# Side-chain swaps in a minibinder against an Hpt domain

The target was an Hpt domain-containing protein from the Terrabacteria group: MSDIRAIYERIGADFDDVASRLGSPALVERFAGKFVQDESFSQLEDALAAHDAKAAIRAAHTLKGVALNLGLSNLAAPAVELTEALRPCVLEGVDVEPLMATLRKAYNETVEALG

The starting design was a 65-residue minibinder: MKSKEEYAKRLRELFKAEDYKALFDLIDELLENDPEFKEYLPDYEKYKKISPELAFLKAVGILAP

A model of the two together, with the target as the first chain:
Amino acid sequence: MSDIRAIYERIGADFDDVASRLGSPALVERFAGKFVQDESFSQLEDALAAHDAKAAIRAAHTLKGVALNLGLSNLAAPAVELTEALRPCVLEGVDVEPLMATLRKAYNETVEALG
Amino acid sequence: MKSKEEYAKRLRELFKAEDYKALFDLIDELLENDPEFKEYLPDYEKYKKISPELAFLKAVGILAP
Repeated sequence: MSDIRAIYERIGADFDDVASRLGSPALVERFAGKFVQDESFSQLEDALAAHDAKAAIRAAHTLKGVALNLGLSNLAAPAVELTEALRPCVLEGVDVEPLMATLRKAYNETVEALG
Repeated sequence: MKSKEEYAKRLRELFKAEDYKALFDLIDELLENDPEFKEYLPDYEKYKKISPELAFLKAVGILAP
């Protein structure tokens, strides 16, 4: 990972905030470097394809929490929206595709920048 | 000492200190003893085998509001 601060600025995330919470820029780099191996997004995709509302909510909530703790605000915002839409734990009548499209774009941009 | 925020703060402190034994002990205690979080246990055990960083990220993610 070349320059973690520059990567965060490129994706519009708040590097100084996360470095303060995690304790150092080096720790941000360690956590962000492992984020590409996190399976929450793929678990969310699998859960939605299987129509498993409970698994979808778990994955979305975890992705939101990881994004917030890493200061990835570009990703956290759509993750919060999707989590709220899934909160009733009922997939019928919920049009998740527009929310997933936004989230998938943010996720792909984040992983490409960090990877 | 029992709120989600307090647990998350403690997990970050243990990770920063690289006290992975205490870190994993605390995560295990939380997931096994709190009915709210038991359903995340199988997923956590998978990440525990991959890396301390991923296990930590999942734990603090679960505790997020």

The site was mostly helical. The target offered hydrophobic side chains at F31 and L70, positive charges at R30, K34 and R58, an acidic pair at D38 and E39, and polar groups at H61, T62 and N69.

All structures and effects on binding here are a prediction model's best guesses, and none was measured. Each variant was built on the running best and compared with it.

## Variant 1: E53Q

E53, in the binder's fifth helix, formed a salt bridge with target R30 and lay against K34. Glutamine was predicted to be harmless but no better, so it was not kept. Q53 rested on target F31 and binder I62 met target T62, perhaps offsetting the loss of both the bridge and binder Y20's hydrogen bond to target R30.

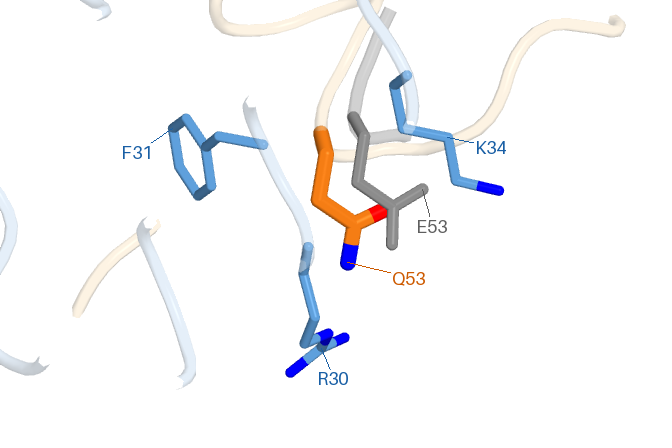
E53Q, with the old side chain in gray, the new one in orange, and target R30, F31 and K34 in blue. The close-ups each come from a single predicted structure, whose polar contacts are dashed; the text follows the consensus of the predictions, so the two can differ.

## Variant 2: A64T

In the binder's closing loop, A64 made a backbone hydrogen bond to target H61. With threonine the modelled interface improved, and this became the running best. T64 kept that bond, touched target G65 and hydrogen-bonded to N69. A small side chain with a hydroxyl probably suited this polar spot.

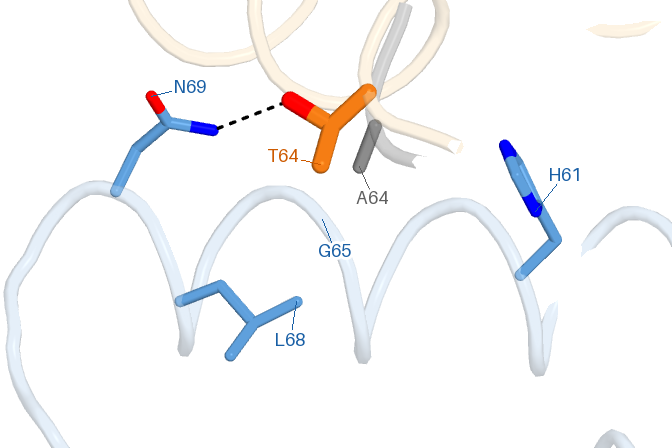
A64T beside target H61, G65, L68 and N69.

## Variant 3: F56R

Binder F56, in helix 5, leaned on target F31. Swapping it for arginine was predicted to be very harmful. The binder could no longer be placed reliably, plausibly because a charged group had replaced a hydrophobic partner for the target's ring.

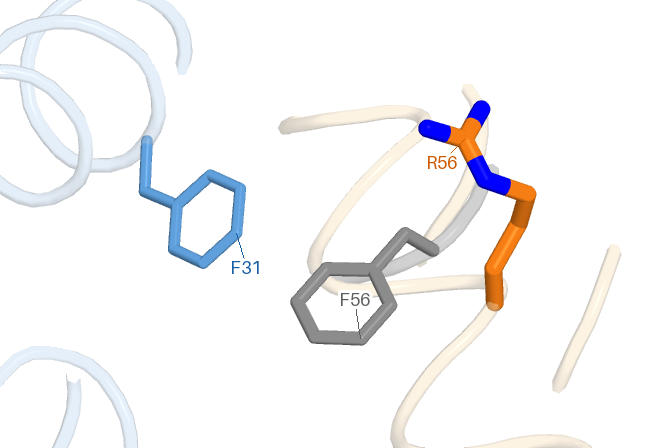
F56R next to target F31.

## Variant 4: K58L

From helix 5, binder K58 made a salt bridge to target D38 and a hydrogen bond to S40. Leucine left the modelled interface about as good as before, and the running best stood. L58 only grazed the target, and binder R12 lost its hydrogen bond to target N69. The lysine's bonds were apparently dispensable.

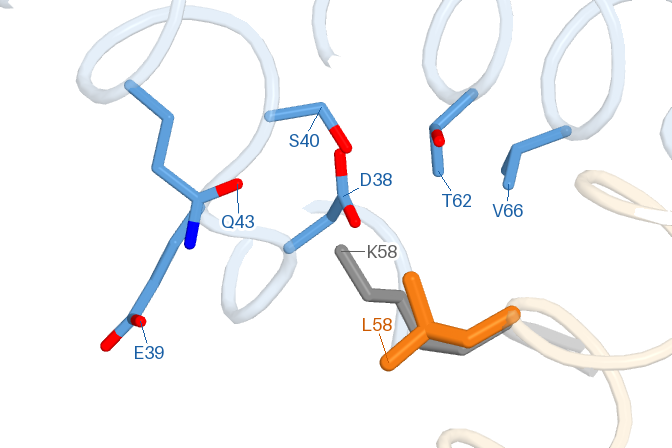
K58L among target D38, S40, T62 and V66.

## Variant 5: Y40A and E53R

Binder Y40, in helix 3, lay against target R58 and H61, while binder E53 paired with target R30 and touched K34. The modelled interface deteriorated sharply, leaving no dependable binding position. Arginine may have been repelled by the basic patch, and alanine gave up a broad ring, but the two effects could not be separated.

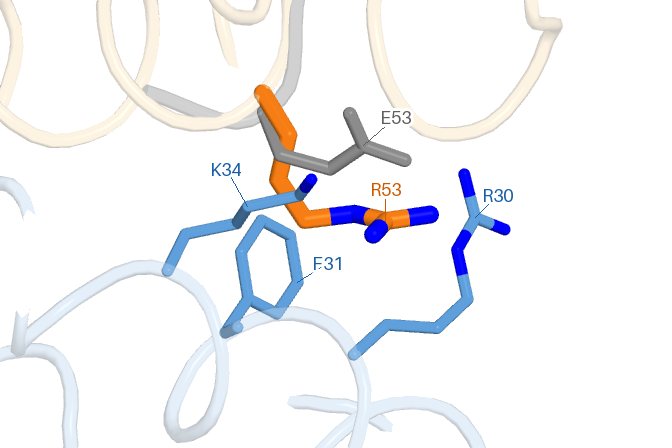
E53R overlaid on the earlier design's pose, with target R30, F31 and K34.

## Variant 6: K58S

Serine replaced the binder lysine that bonded to target D38 and S40. The swap was predicted to be neutral and was not carried forward. S58 hardly reached the target, and binder R12 again let go of target N69. In possible compensation, binder Y47 gained hydrogen bonds to target Q43 and the S40 backbone, and binder F15 met target R30.

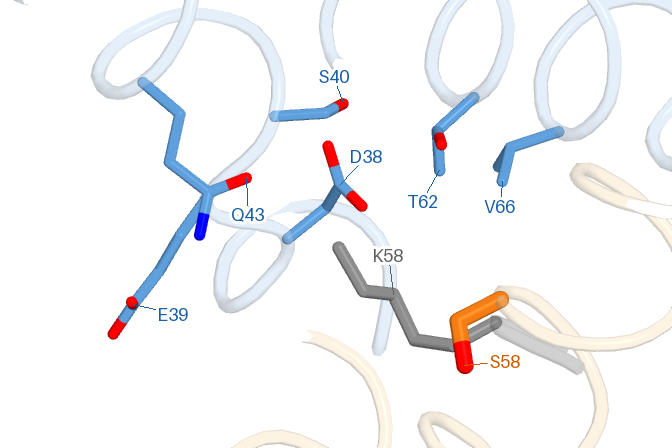
K58S with target D38, S40, Q43, T62 and V66.

## Variant 7: K46L and G61P

Binder K46, in helix 4, formed a salt bridge with target E39. Binder G61, in helix 5, brushed target H61, G65, V66 and N69. Together the swaps were predicted to be severely harmful, and no convincing complex emerged. Proline may have distorted the helix, though removing the lysine's charge could also have mattered.

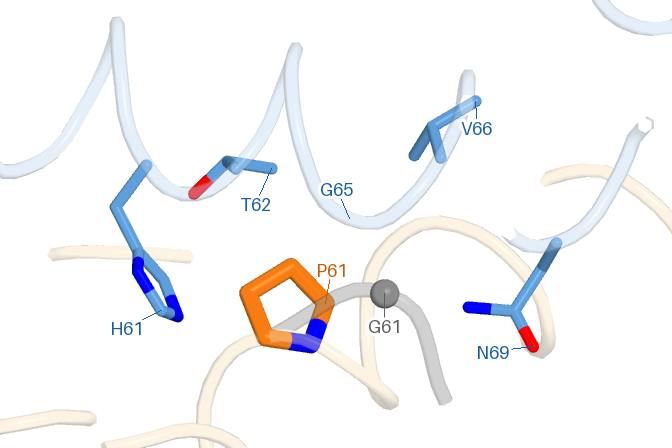
G61P superimposed on the earlier design's pose, near target H61, G65, V66 and N69.

## Variant 8: L41F

L41 sat in a binder loop with no lasting target contact. Phenylalanine improved the modelled interface and joined T64 in the running best. F41 made no lasting contact either. Binder Y47 gained a hydrogen bond to the backbone of target E39, while binder K58 lost its bond to target S40. These contacts do not clearly explain the gain.

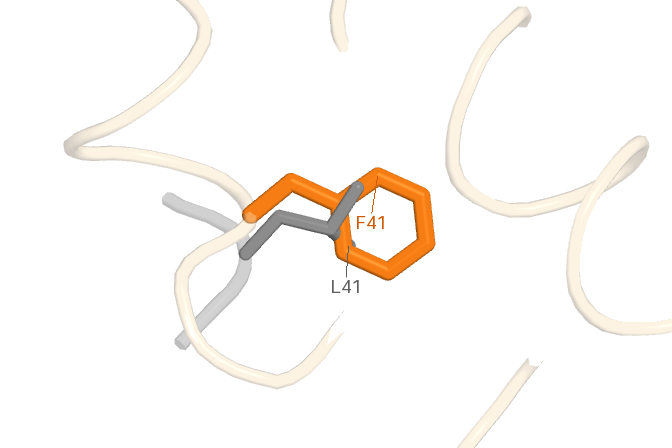
L41F, with no target residue near enough to draw.

## Variant 9: L57Y

In helix 5, binder L57 nestled against target F31 and L70. With tyrosine, the modelled interface deteriorated badly. Y57 held on to target F31 but not L70, and binder I62 came away from target T62. The larger, hydroxyl-tipped ring probably fitted this hydrophobic spot poorly.

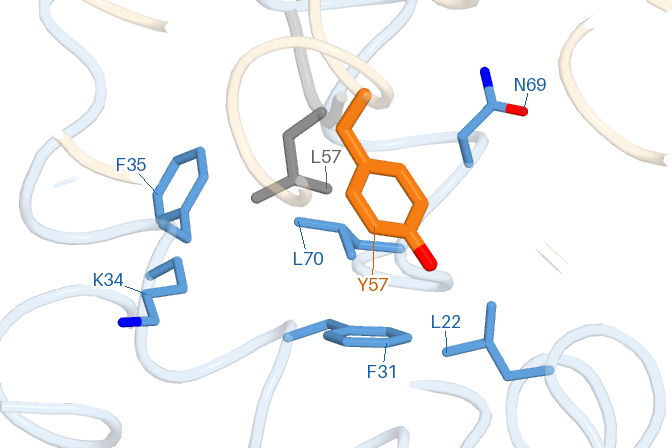
L57Y among target L22, F31, F35 and L70.

## Variant 10: S51E and G61E

Binder S51, in a loop, skimmed target K34, and binder G61 lightly touched the target helix around G65 and V66. Glutamates at both positions were predicted to do great harm. The binder found no reliable placement. Crowding at binder position 61 is a plausible cause, although S51E was not tested alone.

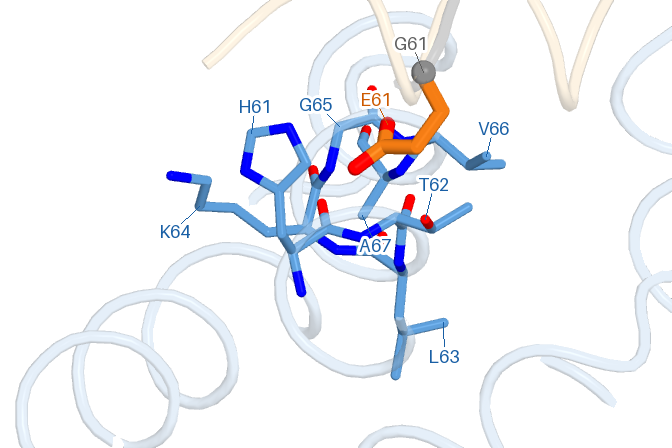
G61E laid over the earlier design's pose, with target H61, T62, G65 and V66.

## Variant 11: G61Q

This time binder G61, close to target G65 and V66, changed by itself. The modelled interface deteriorated drastically, with no trustworthy pose remaining. Since glutamine is uncharged, size looks like the problem: the helices probably approached too closely for a bulky side chain. That would fit the proline and glutamate variants too.

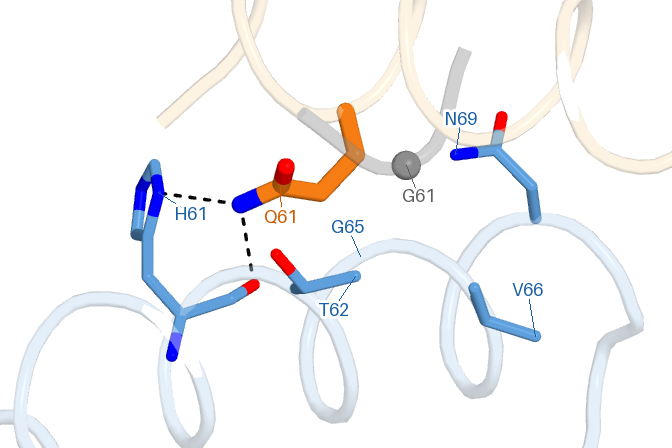
G61Q facing target H61, T62, G65, V66 and N69.

## Variant 12: K16T and L54Y

Binder K16, in helix 1, had no persistent target contact in the running best, whereas L54 in helix 5 rested on target K34, Q37 and D38. The pair was predicted to be highly harmful. Y54 lost target K34, binder K46 and Y47 lost their bonds to target E39, and binder E39 lost its backbone bond to target R58. T16 stayed out of contact, making the bulky tyrosine the likelier, though unproven, cause.

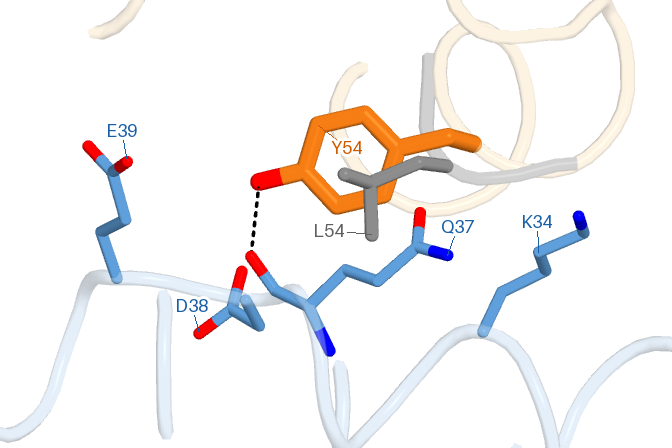
L54Y beside target K34, Q37, D38 and E39.

## Variant 13: I62M

Binder I62, in helix 5, touched target T62 and made a backbone hydrogen bond to H61. Methionine caused the modelled interface to deteriorate steeply. M62 still met target T62, but the backbone bond disappeared, as did the one from binder E39 to target R58. Branched isoleucine may have seated the binder more firmly than a long, flexible chain could.

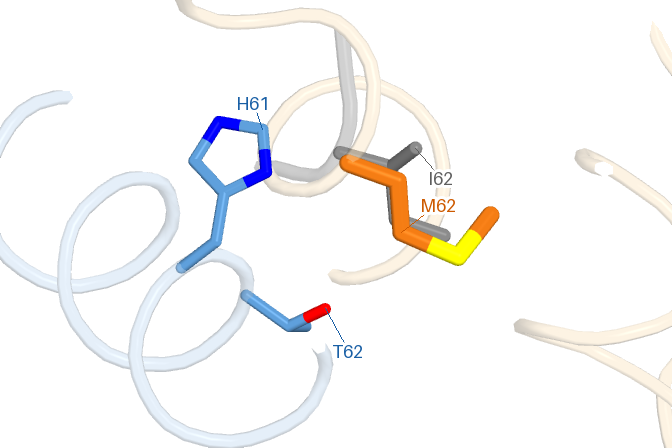
I62M with target H61 and T62.

## Variant 14: I50R and F56L

Binder I50, in helix 4, scarcely reached target Q37, and binder F56 lay on target F31. The combination was predicted to be helpful, and both swaps entered the running best. R50 formed a salt bridge with target E39 and a hydrogen bond to the Q37 backbone, while L56 preserved the hydrophobic contact with target F31. Arginine's reach and charge offer a reasonable explanation, but neither swap was isolated.

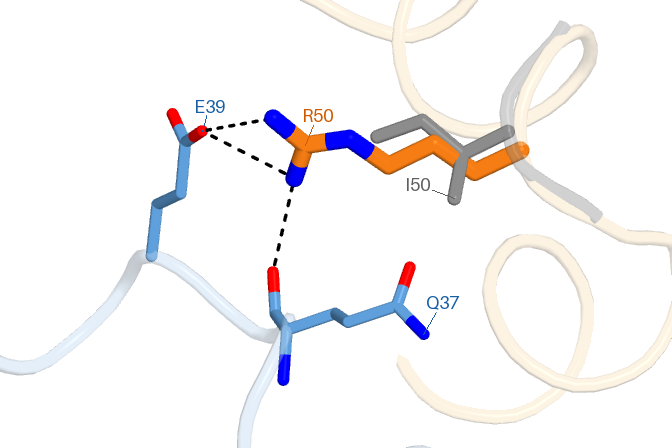
I50R alongside target Q37 and E39.

## Variant 15: D43E

D43, in a binder loop, hydrogen-bonded to target Q43 while sitting near the like charge of target E39. Lengthening it to glutamate was predicted to be harmful. E43 kept the hydrogen bond and no longer sat close to that charge, so the contacts leave this result unexplained.

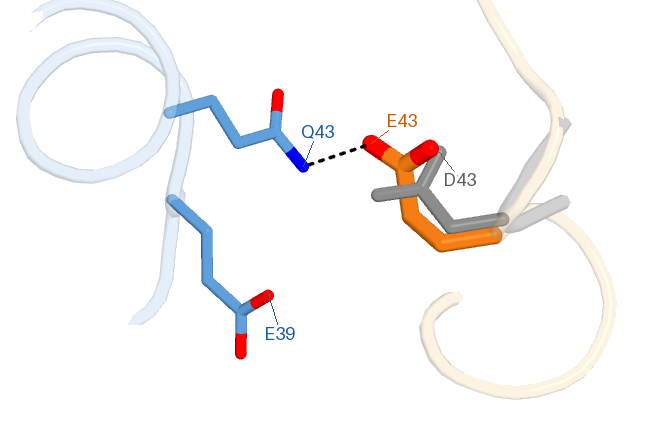
D43E near target E39 and Q43.

## Variant 16: R50L and E53D

Binder R50 bonded to target Q37 and E39, and binder E53 bridged to target R30 while touching F31 and K34. With both swapped, the modelled interface deteriorated. D53 retained the glutamate's partners, but L50 made no regular contact, and several interactions shifted elsewhere. Losing the arginine's bonds seems the simplest reason, though the shorter acid may have contributed.

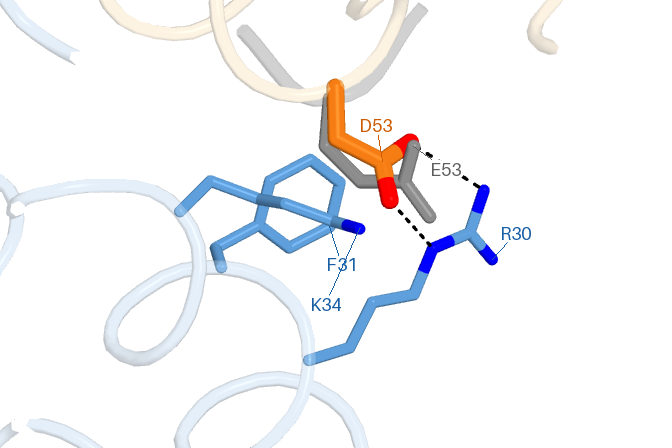
E53D with target R30, F31 and K34.

## Variant 17: E39F and E53M

The binder's own E39, in helix 3, lay against target R58 and made a backbone hydrogen bond to it, while binder E53 paired with target R30. Replacing both acids was predicted to be strongly harmful. F39 kept those contacts and added target K54. M53 touched target R30 and F31 without a salt bridge, and binder F15 and Y47 lost target R30 and D38, respectively. Because E53Q had been harmless, the missing bridge alone is an unlikely cause; removing two negative charges near basic target residues may have been too much.

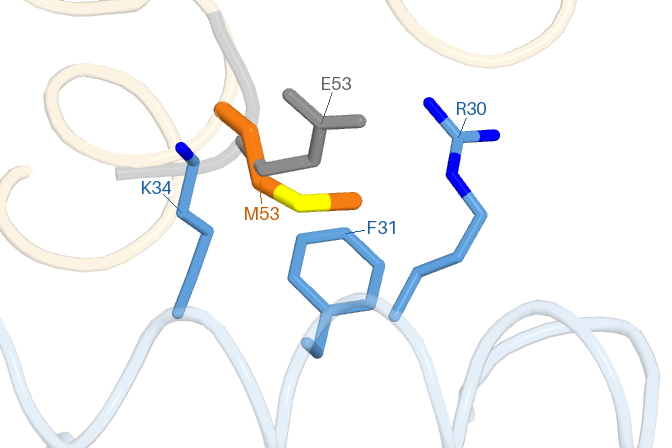
E53M against target R30, F31 and K34.

## The final design: A64T, L41F, I50R and F56L

The overall best was variant 14, whose modelled interface was confidently placed and greatly improved over the start: MKSKEEYAKRLRELFKAEDYKALFDLIDELLENDPEFKEYFPDYEKYKKRSPELALLKAVGILTP

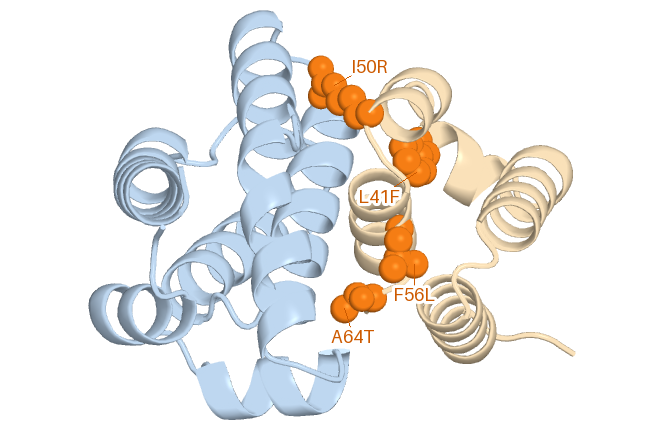
The final complex, with the target in pale blue, the binder in pale orange and the changed side chains as orange spheres.

## What this target wants from a binder

The predictions favor a hydrophobic center on binder helix 5: leucine at 57 against target F31 and L70, leucine or phenylalanine at 56, isoleucine at 62 and probably leucine at 54. They also favor glycine at binder position 61, where the target helix passes close by.

Around that center, the preferred design placed threonine at 64 to reach target N69, aspartate at 43 by target Q43, and K46 and R50 opposite target E39. Phenylalanine at binder position 41 appeared to help indirectly. Binder position 58 tolerated leucine or serine, and 53 accepted glutamine.

The predictions argue against bulk at binder position 61, tyrosine at 57, arginine at 56, methionine at 62 and glutamate at 43. Paired swaps suggest, less certainly, avoiding tyrosine at 54, a positive charge at 53, and hydrophobic replacements for both acids at 39 and 53.